# Designing a minibinder for RimI

The target is ribosomal protein S18 acetylase RimI from Halolactibacillus.

Target sequence: MIRLAIETDLAAIMGIVKEVIEEMGERGSVQWSSNYPSCEDFLRDIKKSELYVCEQAEGITGMCTFSHTGHEEYGEIPFTTTNALTIKRLAVSPSHRNKGISHQFMAAILQLAEETNKAAINGDTFKNNPHAQKFFLKHEFQWIAERPDDDRDVPLYYFERLLK

Starting binder: MEEDEEERLSLEEIAEILREMPLSDLYKLAEELMEYIKDNGDILLFDAVRRLIKEKAGPAARPFIQEADEFLSRVLRESEDDDDEAAFR

The predicted pose of the binder on its target:
Amino acid sequence: MIRLAIETDLAAIMGIVKEVIEEMGERGSVQWSSNYPSCEDFLRDIKKSELYVCEQAEGITGMCTFSHTGHEEYGEIPFTTTNALTIKRLAVSPSHRNKGISHQFMAAILQLAEETNKAAINGDTFKNNPHAQKFFLKHEFQWIAERPDDDRDVPLYYFERLLK
Amino acid sequence: MEEDEEERLSLEEIAEILREMPLSDLYKLAEELMEYIKDNGDILLFDAVRRLIKEKAGPAARPFIQEADEFLSRVLRESEDDDDEAAFR
């Protein structure tokens, strides 16, 4: 079940983050680290009522932020519209993969976008994250732009799905 | 060395190059990509070319676009990647 996160979920969320960082390191992907996403990033999202979790009988199996504000640089990206929800900080626990959990998050953000009259969903990932790039393409997102990221020696790729 | 860095064109630069291409060359490029996809960069390029052909050719491209859509769906399904392995910034 996809539900809004609460502060008592943070320990489980950070446990999943640790697992995903270890998995990324084994595959040579370094998008997430001990410095990002932080516990404070997730707490901020919880307080804005934008962080969601997938809860099952055994506990929390994944998280995703549905952001109304996107990232700082989004005003410079040639998205078709600014009336969008941004899908951020998606991860599924490695032990609960291949169960359609990320598809459940996508269905949830699509429903929220409809309820809040958004014209699009947007998001981004790094050039060296083929999993996220394929996920965006599978869900009918269009590659919009690329931007160098000075903090990481890999450009960011930006995607947009128009609703309607 | 500079030739090795040629593929560091921005998305805007790539899109401008594609928009300047004759429609016949866009079809050729799409068909070449359908014969051999090397990496994710080729998948993104194919998607861009497919969308541009759809925009420029309109209804005349319908049989090709159906083939291209089926190809893209197949490539994405046949990837070893599980959707649940995605992680976003």

All structures and binding effects described here are computed predictions, with no experimental measurements behind them.

1. What does Asp47→Glu + Asp84→Asn + Arg89→Asn do to the starting binder? Prediction: It is expected to hurt, so the start remains the current lead. Binder Asp84 hydrogen-bonds to the target backbone from Asn98 to Ser102, whereas Asn84 only rests against target His131. Binder Asn89 replaces salt bridges to target Glu73 and Asp124 with hydrogen bonds to His71 and Asp124, and position 47 stays peripheral. Either lost charge could matter.

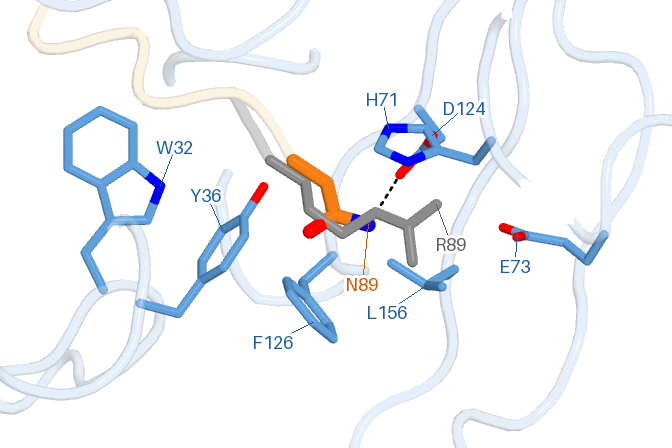
Arg89→Asn, with the old side chain gray, the new one orange, and target residues including Glu73 and Asp124 blue. Only one of the repeated predictions is pictured each time, with dashes for its possible hydrogen bonds; the text follows the consensus of the predictions, so the two can differ.

2. How does Asp83→Trp + Glu85→Gln fare in the binder's tail? Prediction: Little change is expected, and the current lead stays. Trp83 gives up a salt bridge to target Lys138 but lies against Lys134, Phe135 and Lys138. Gln85 turns a salt bridge with target Arg27 into a hydrogen bond. Neither acid appears essential.

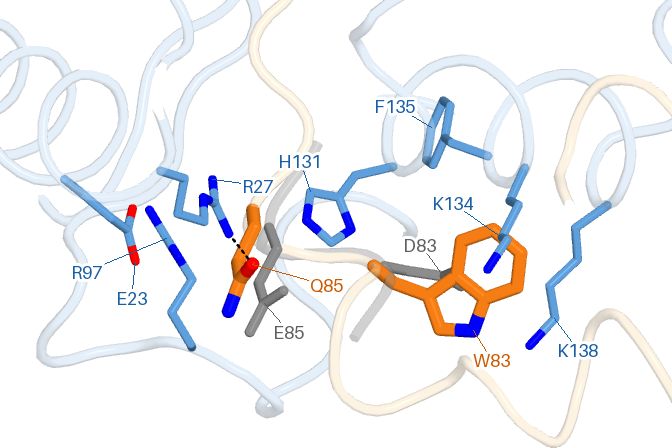
Asp83→Trp + Glu85→Gln, with target Arg27, His131, Phe135 and Lys138.

3. Does Glu12→Gln + Leu72→Phe help or hurt? Prediction: The pair is expected to help, and this candidate becomes the current lead. Neither old residue makes steady contact with the target. Now Gln12, in helix 1, hydrogen-bonds to the backbone of target Glu146, and Phe72, in helix 4, reaches target Leu137. Removing a negative charge near a glutamate and enlarging a hydrophobic side chain may both contribute.

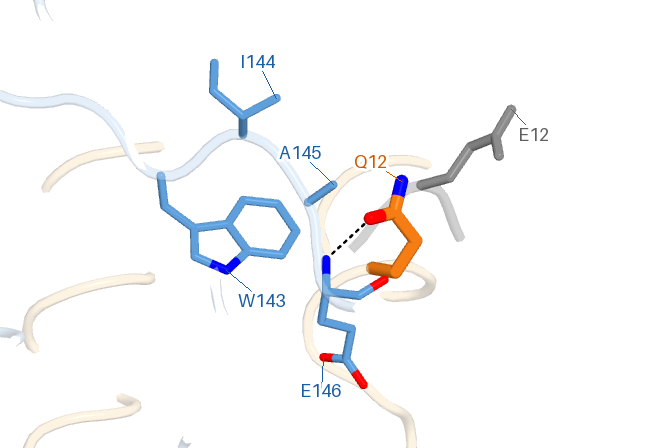
Glu12→Gln beside target Trp143 and Glu146.

4. What follows from Gln12→Arg + Arg51→His? Prediction: These replacements are expected to hurt and are dropped. Despite its complementary charge, Arg12 only grazes target Glu146 and Trp143, losing the hydrogen bond to the Glu146 backbone. His51, in helix 3, keeps arginine's contact with target Gln142, making position 12 the likelier cause.

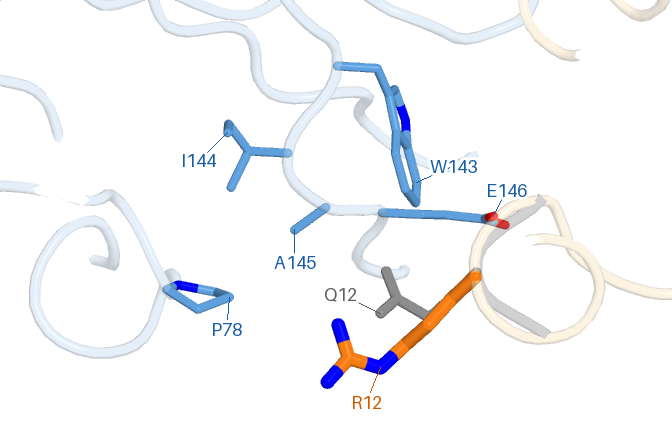
Gln12→Arg near target Trp143 and Glu146.

5. What happens with Leu44→Ile + Phe88→Ile? Prediction: This candidate is expected to help and takes over as the current lead. In helix 3, Ile44 keeps target Leu137 and Tyr157 while exchanging Phe159 for Trp143. In the tail, Ile88 stays among target Ile87, Leu90, Phe135 and Phe136. Its backbone releases target Gln31 and Trp32 and pairs with target Arg89 as well as Leu90. Isoleucine favors extended backbones, which may suit this pairing, although either replacement could supply the gain.

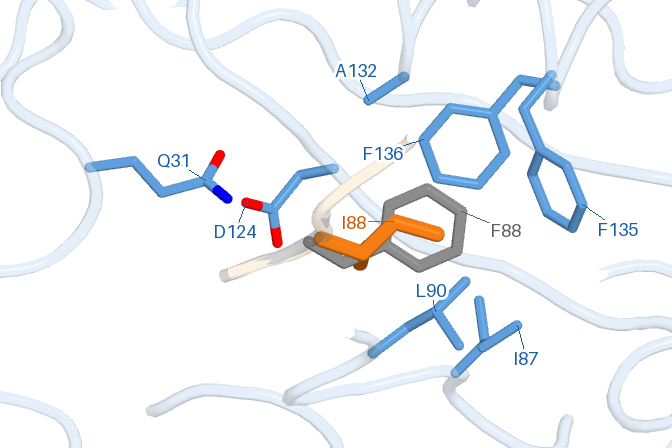
Phe88→Ile among target Ile87, Leu90, Phe135 and Phe136.

6. How do two more isoleucines, Phe72→Ile + Ala86→Ile, compare? Prediction: They are expected to hurt, and neither is kept. Position 72 loses an already faint contact with target Leu137. Ile86 reaches target Leu90, Ser102 and His131 but leaves Ala132, while its binder neighbors lose hydrogen bonds to target His131 and Gln31. The added bulk may displace the tail.

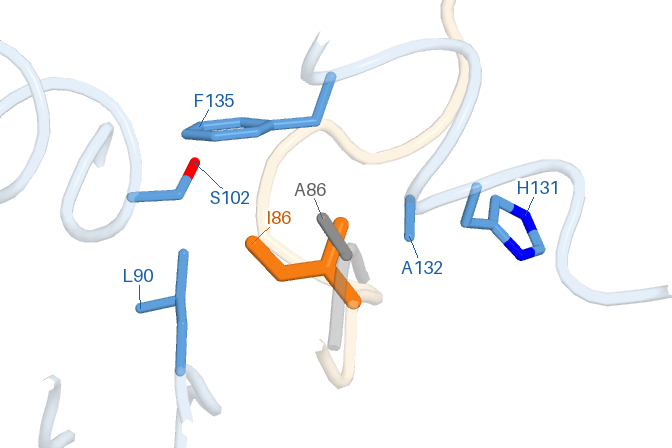
Ala86→Ile, with target Leu90, His131, Ala132 and Phe135.

7. What is the effect of Leu11→Met + Arg51→Asn + Asp81→Pro? Prediction: The combination is expected to hurt, leaving the current lead in place. Met11 preserves leucine's contacts with target Trp143, Glu146 and Tyr157. However, the shorter Asn51 scarcely reaches target Gln142, and Pro81 loses both contact with target His131 and a salt bridge to Lys134. These losses plausibly add up.

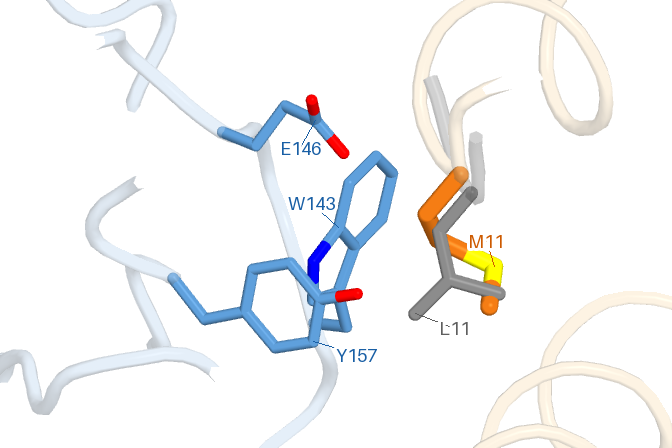
Leu11→Met beside target Trp143, Glu146 and Tyr157.

8. Where does Asp83→Glu + Glu85→Gly leave the design? Prediction: The expected effect is roughly neutral, so the pair is not adopted. Glu83 trades the salt bridge with target Lys138 for side-chain hydrogen bonds to Ser102 and His139. Gly85 loses the salt bridge to target Arg27 and the hydrogen bond to His131. Gains may offset losses, or both positions may simply be tolerant, as candidate 2 suggests.

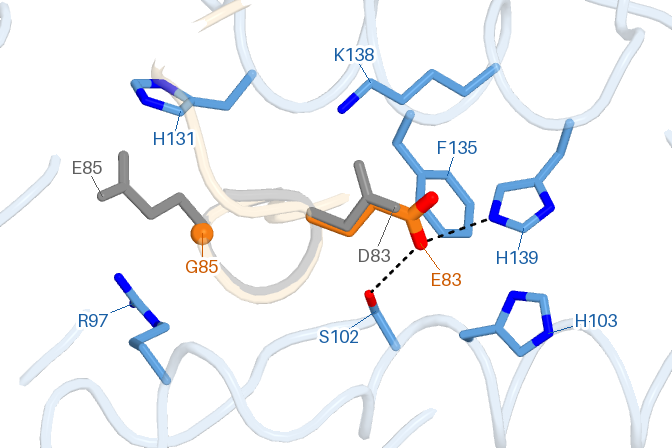
Asp83→Glu + Glu85→Gly, with target Ser102, His131, Lys138 and His139.

9. What comes of Ile44→Val + Ile88→Val? Prediction: This pair is expected to hurt severely, and both isoleucines stay. Val44 retains target Trp143 but loses Leu137 and Tyr157. Val88 keeps its backbone pairing but no longer reaches target Phe135. Each side chain is just one carbon smaller, yet together they appear to leave the hydrophobic surfaces underfilled.

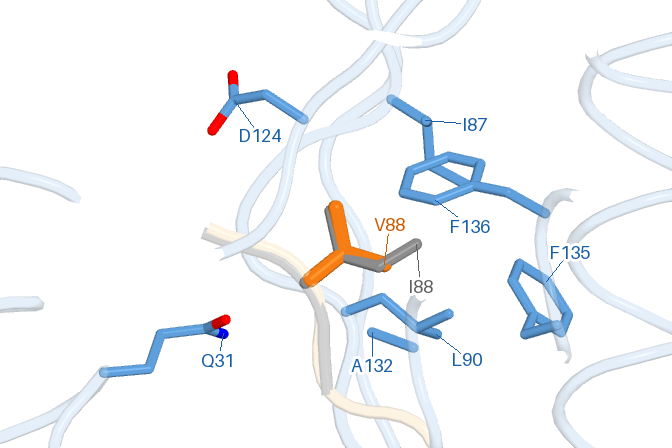
Ile88→Val among target Ile87, Leu90, Phe135 and Phe136.

10. And what about Leu11→Gln + Ile88→Val? Prediction: It is expected to hurt and is set aside. Polar Gln11 keeps target Trp143 but loses Tyr157 and a backbone hydrogen bond to Glu146. Val88 again misses target Phe135. The setback is smaller than in candidate 9, suggesting that Val44 contributes there, though neither candidate tests a valine alone.

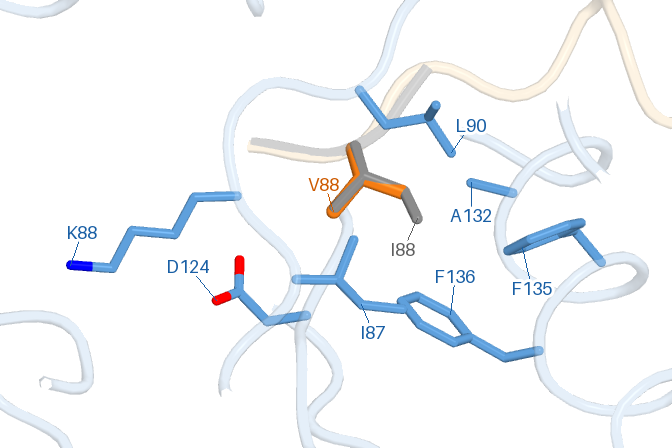
Ile88→Val, with target Ile87, Lys88, Leu90 and Phe135.

11. How does the binder respond to Gln12→Asn + Leu76→Lys? Prediction: The replacements are expected to hurt, so the current lead holds. Asn12 still bonds to the backbone of target Glu146, but its own backbone loses a hydrogen bond to that residue. In helix 4, Leu76 nestles against target Lys134, Leu137 and Lys138, whereas Lys76 retains only Lys138. A positive charge probably fits poorly between two lysines.

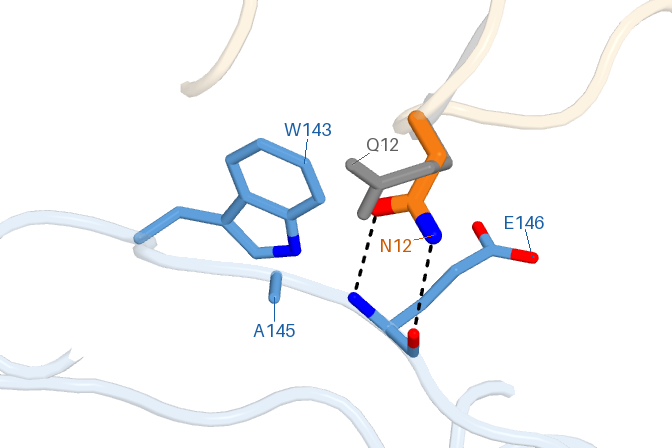
Gln12→Asn near target Trp143, Ala145 and Glu146.

12. Does Leu11→His + Glu85→Trp help or hurt? Prediction: This candidate is expected to hurt and goes no further. His11 gains a hydrogen bond to target Tyr157, but the backbones of binder positions 11 and 12 lose theirs to target Glu146. Trp85 touches target Glu23 while giving up the polar bonds to Arg27 and His131. Glycine loses those too in the neutral candidate 8, so His11 or tryptophan's bulk is a likelier explanation.

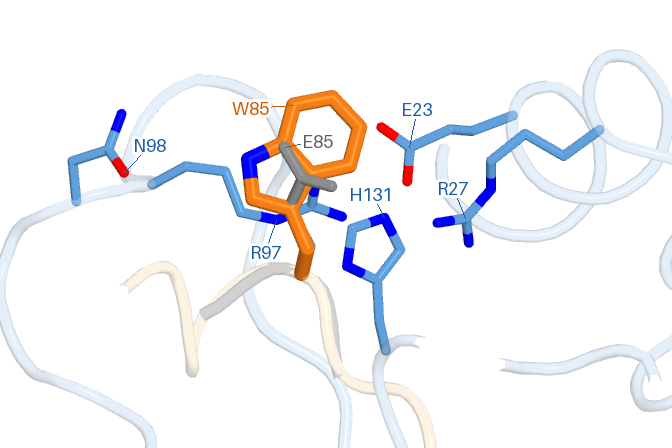
Glu85→Trp, with target Glu23, Arg27, Arg97 and His131.

13. What does Gln12→Glu + Asp47→Ser + Arg74→Ala bring? Prediction: It is expected to hurt greatly and is discarded. Glu12 forms a salt bridge with target Arg147 but abandons Glu146, perhaps through charge repulsion. Ser47 loses only glancing contacts with target Phe141 and Gln142, and position 74 has no steady target contact either way. The contacts do not fully explain so large a drop.

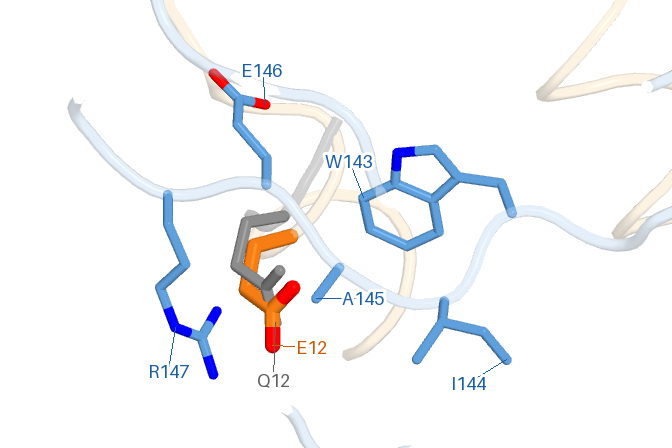
Gln12→Glu beside target Glu146 and Arg147.

14. How does Arg51→Leu + Asp84→Glu turn out? Prediction: The pair is expected to hurt badly, and the current lead is retained. Leu51 still meets target Gln142. Glu84, however, loses the whole hydrogen-bond network from target Arg97 to Ser102 and touches only His131, while binder Asp82 lets go of target Arg97 and Asn98. Charge alone seems insufficient: aspartate probably also has the length to fit where this target loop enters a helix.

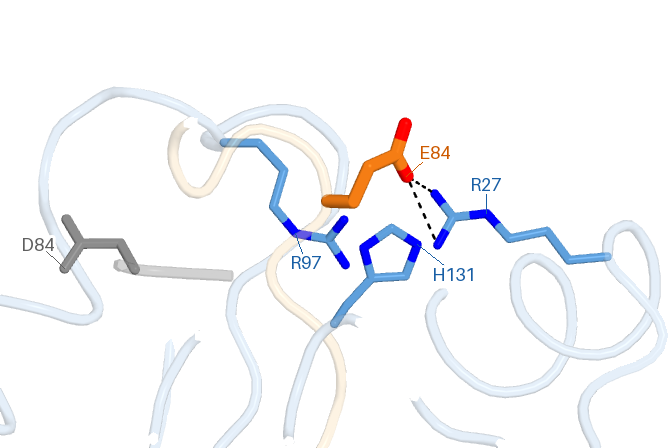
Asp84→Glu, with the old binder overlaid on the new pose, near target Arg27, Arg97 and His131.

15. What results from Gln12→Phe + Ala86→Leu + Ala87→Gly? Prediction: Together they are expected to hurt, so none carries forward. Phe12 loses the hydrogen bonds to target Glu146, and Gly87 loses one to target Gln31. Leu86 adds contact with target Leu90 and His131, but binder Glu85 loses its bond to His131 and approaches the like-charged target Glu23. The same shift accompanies Ile86, again suggesting crowding.

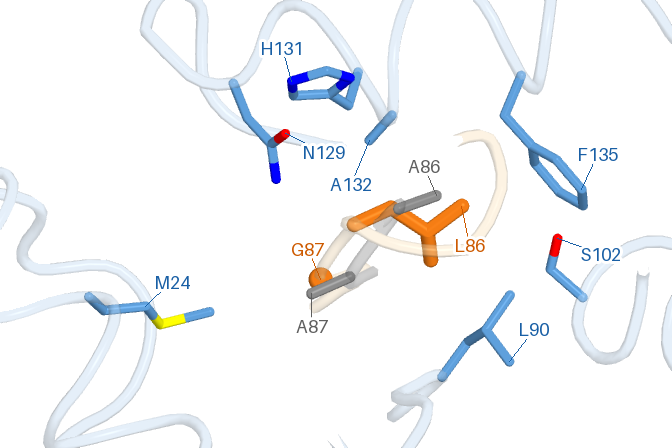
Ala86→Leu + Ala87→Gly, with target Leu90, Asn129, His131 and Phe135.

16. What happens with Tyr36→Asp + Asn40→Val + Ala87→Gln? Prediction: These replacements are expected to help, and all three enter the current lead. In helix 3, Val40 trades a hydrogen bond to the backbone of target Pro130 for packing against Pro130, Gln133 and Lys134. Gln87 keeps alanine's backbone bonds, lies against target Met24, Gln31 and Trp32, and adds hydrogen bonds to Gln31 and Thr125. Binder position 36 has no steady target contact before or after. Fuller packing at 40 and 87 may explain the gain, but their shares cannot be separated.

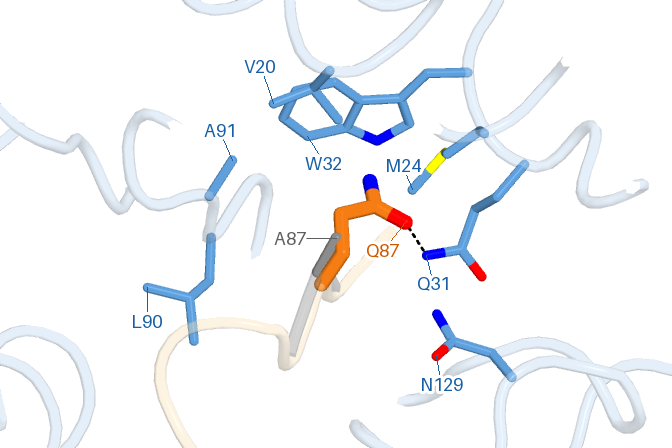
Ala87→Gln among target Met24, Gln31, Trp32 and Asn129.

17. How does Asp84→Gln + Arg89→Lys fare? Prediction: It is expected to hurt, and the current lead stands. Gln84 touches target Arg97 but makes none of aspartate's hydrogen bonds. Lys89 stays against target Tyr36 and Asp124, yet loses the salt bridges to Glu73 and Asp124. Arginine's broad charged group may span these acids better, though the loss at 84 could also account for the result.

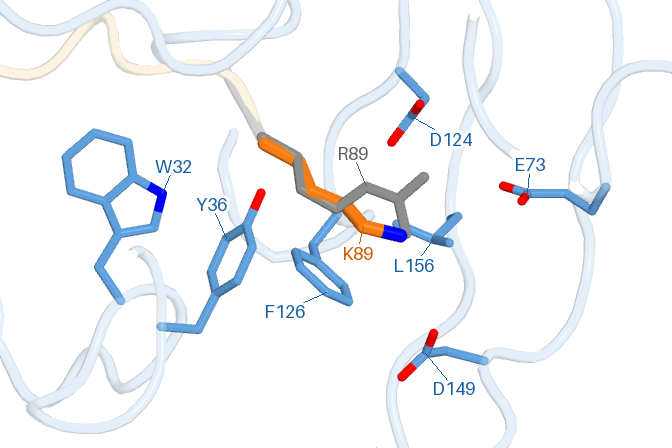
Arg89→Lys, with target Tyr36, Glu73, Asp124 and Leu156.

The best design overall is candidate 16, predicted to be far better than the start, with a confidently modelled interface. It carries Glu12→Gln + Tyr36→Asp + Asn40→Val + Leu44→Ile + Leu72→Phe + Ala87→Gln + Phe88→Ile.

Final binder: MEEDEEERLSLQEIAEILREMPLSDLYKLAEELMEDIKDVGDIILFDAVRRLIKEKAGPAARPFIQEADEFFSRVLRESEDDDDEAQIR

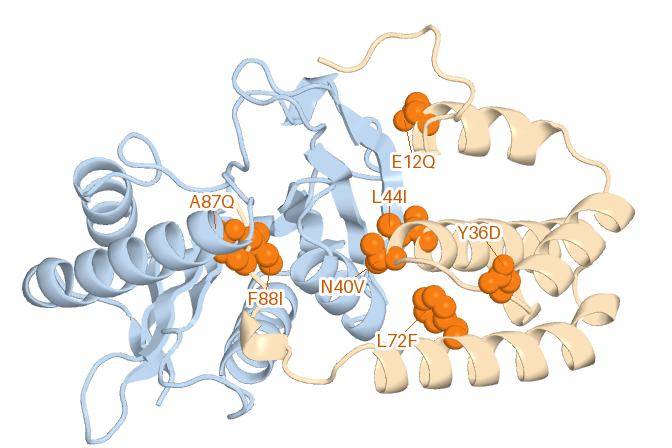
The final complex, with the target pale blue, the binder pale orange, and side chains that differ from the start as orange spheres.

Because replacements always come in groups, preferences at single positions are inferences. The predictions favor a closely fitted binder tail: Asp84 bonding to the target's Arg97–Ser102 segment, a small Ala86 against target Ala132 and Phe135, and Gln87 reaching target Met24, Gln31 and Trp32. Ile88 then fills the hydrophobic site around target Leu90 and Phe135, and binder Arg89 bridges target Glu73 and Asp124. Positions 83 and 85 appear more forgiving.

On the binder's helices, the predictions favor hydrophobic side chains: Leu11 and Ile44 on target Trp143 and Tyr157, and Val40, Phe72 and Leu76 along the target helix from Pro130 to Lys138. Neutral Gln12 supplies hydrogen bonds to target Glu146. They disfavor changing the length or charge of Asp84, swapping out binder Gln12 or Arg89, enlarging Ala86, shrinking Ile44 and Ile88 to valine, and placing polar or charged side chains at positions 11 and 76.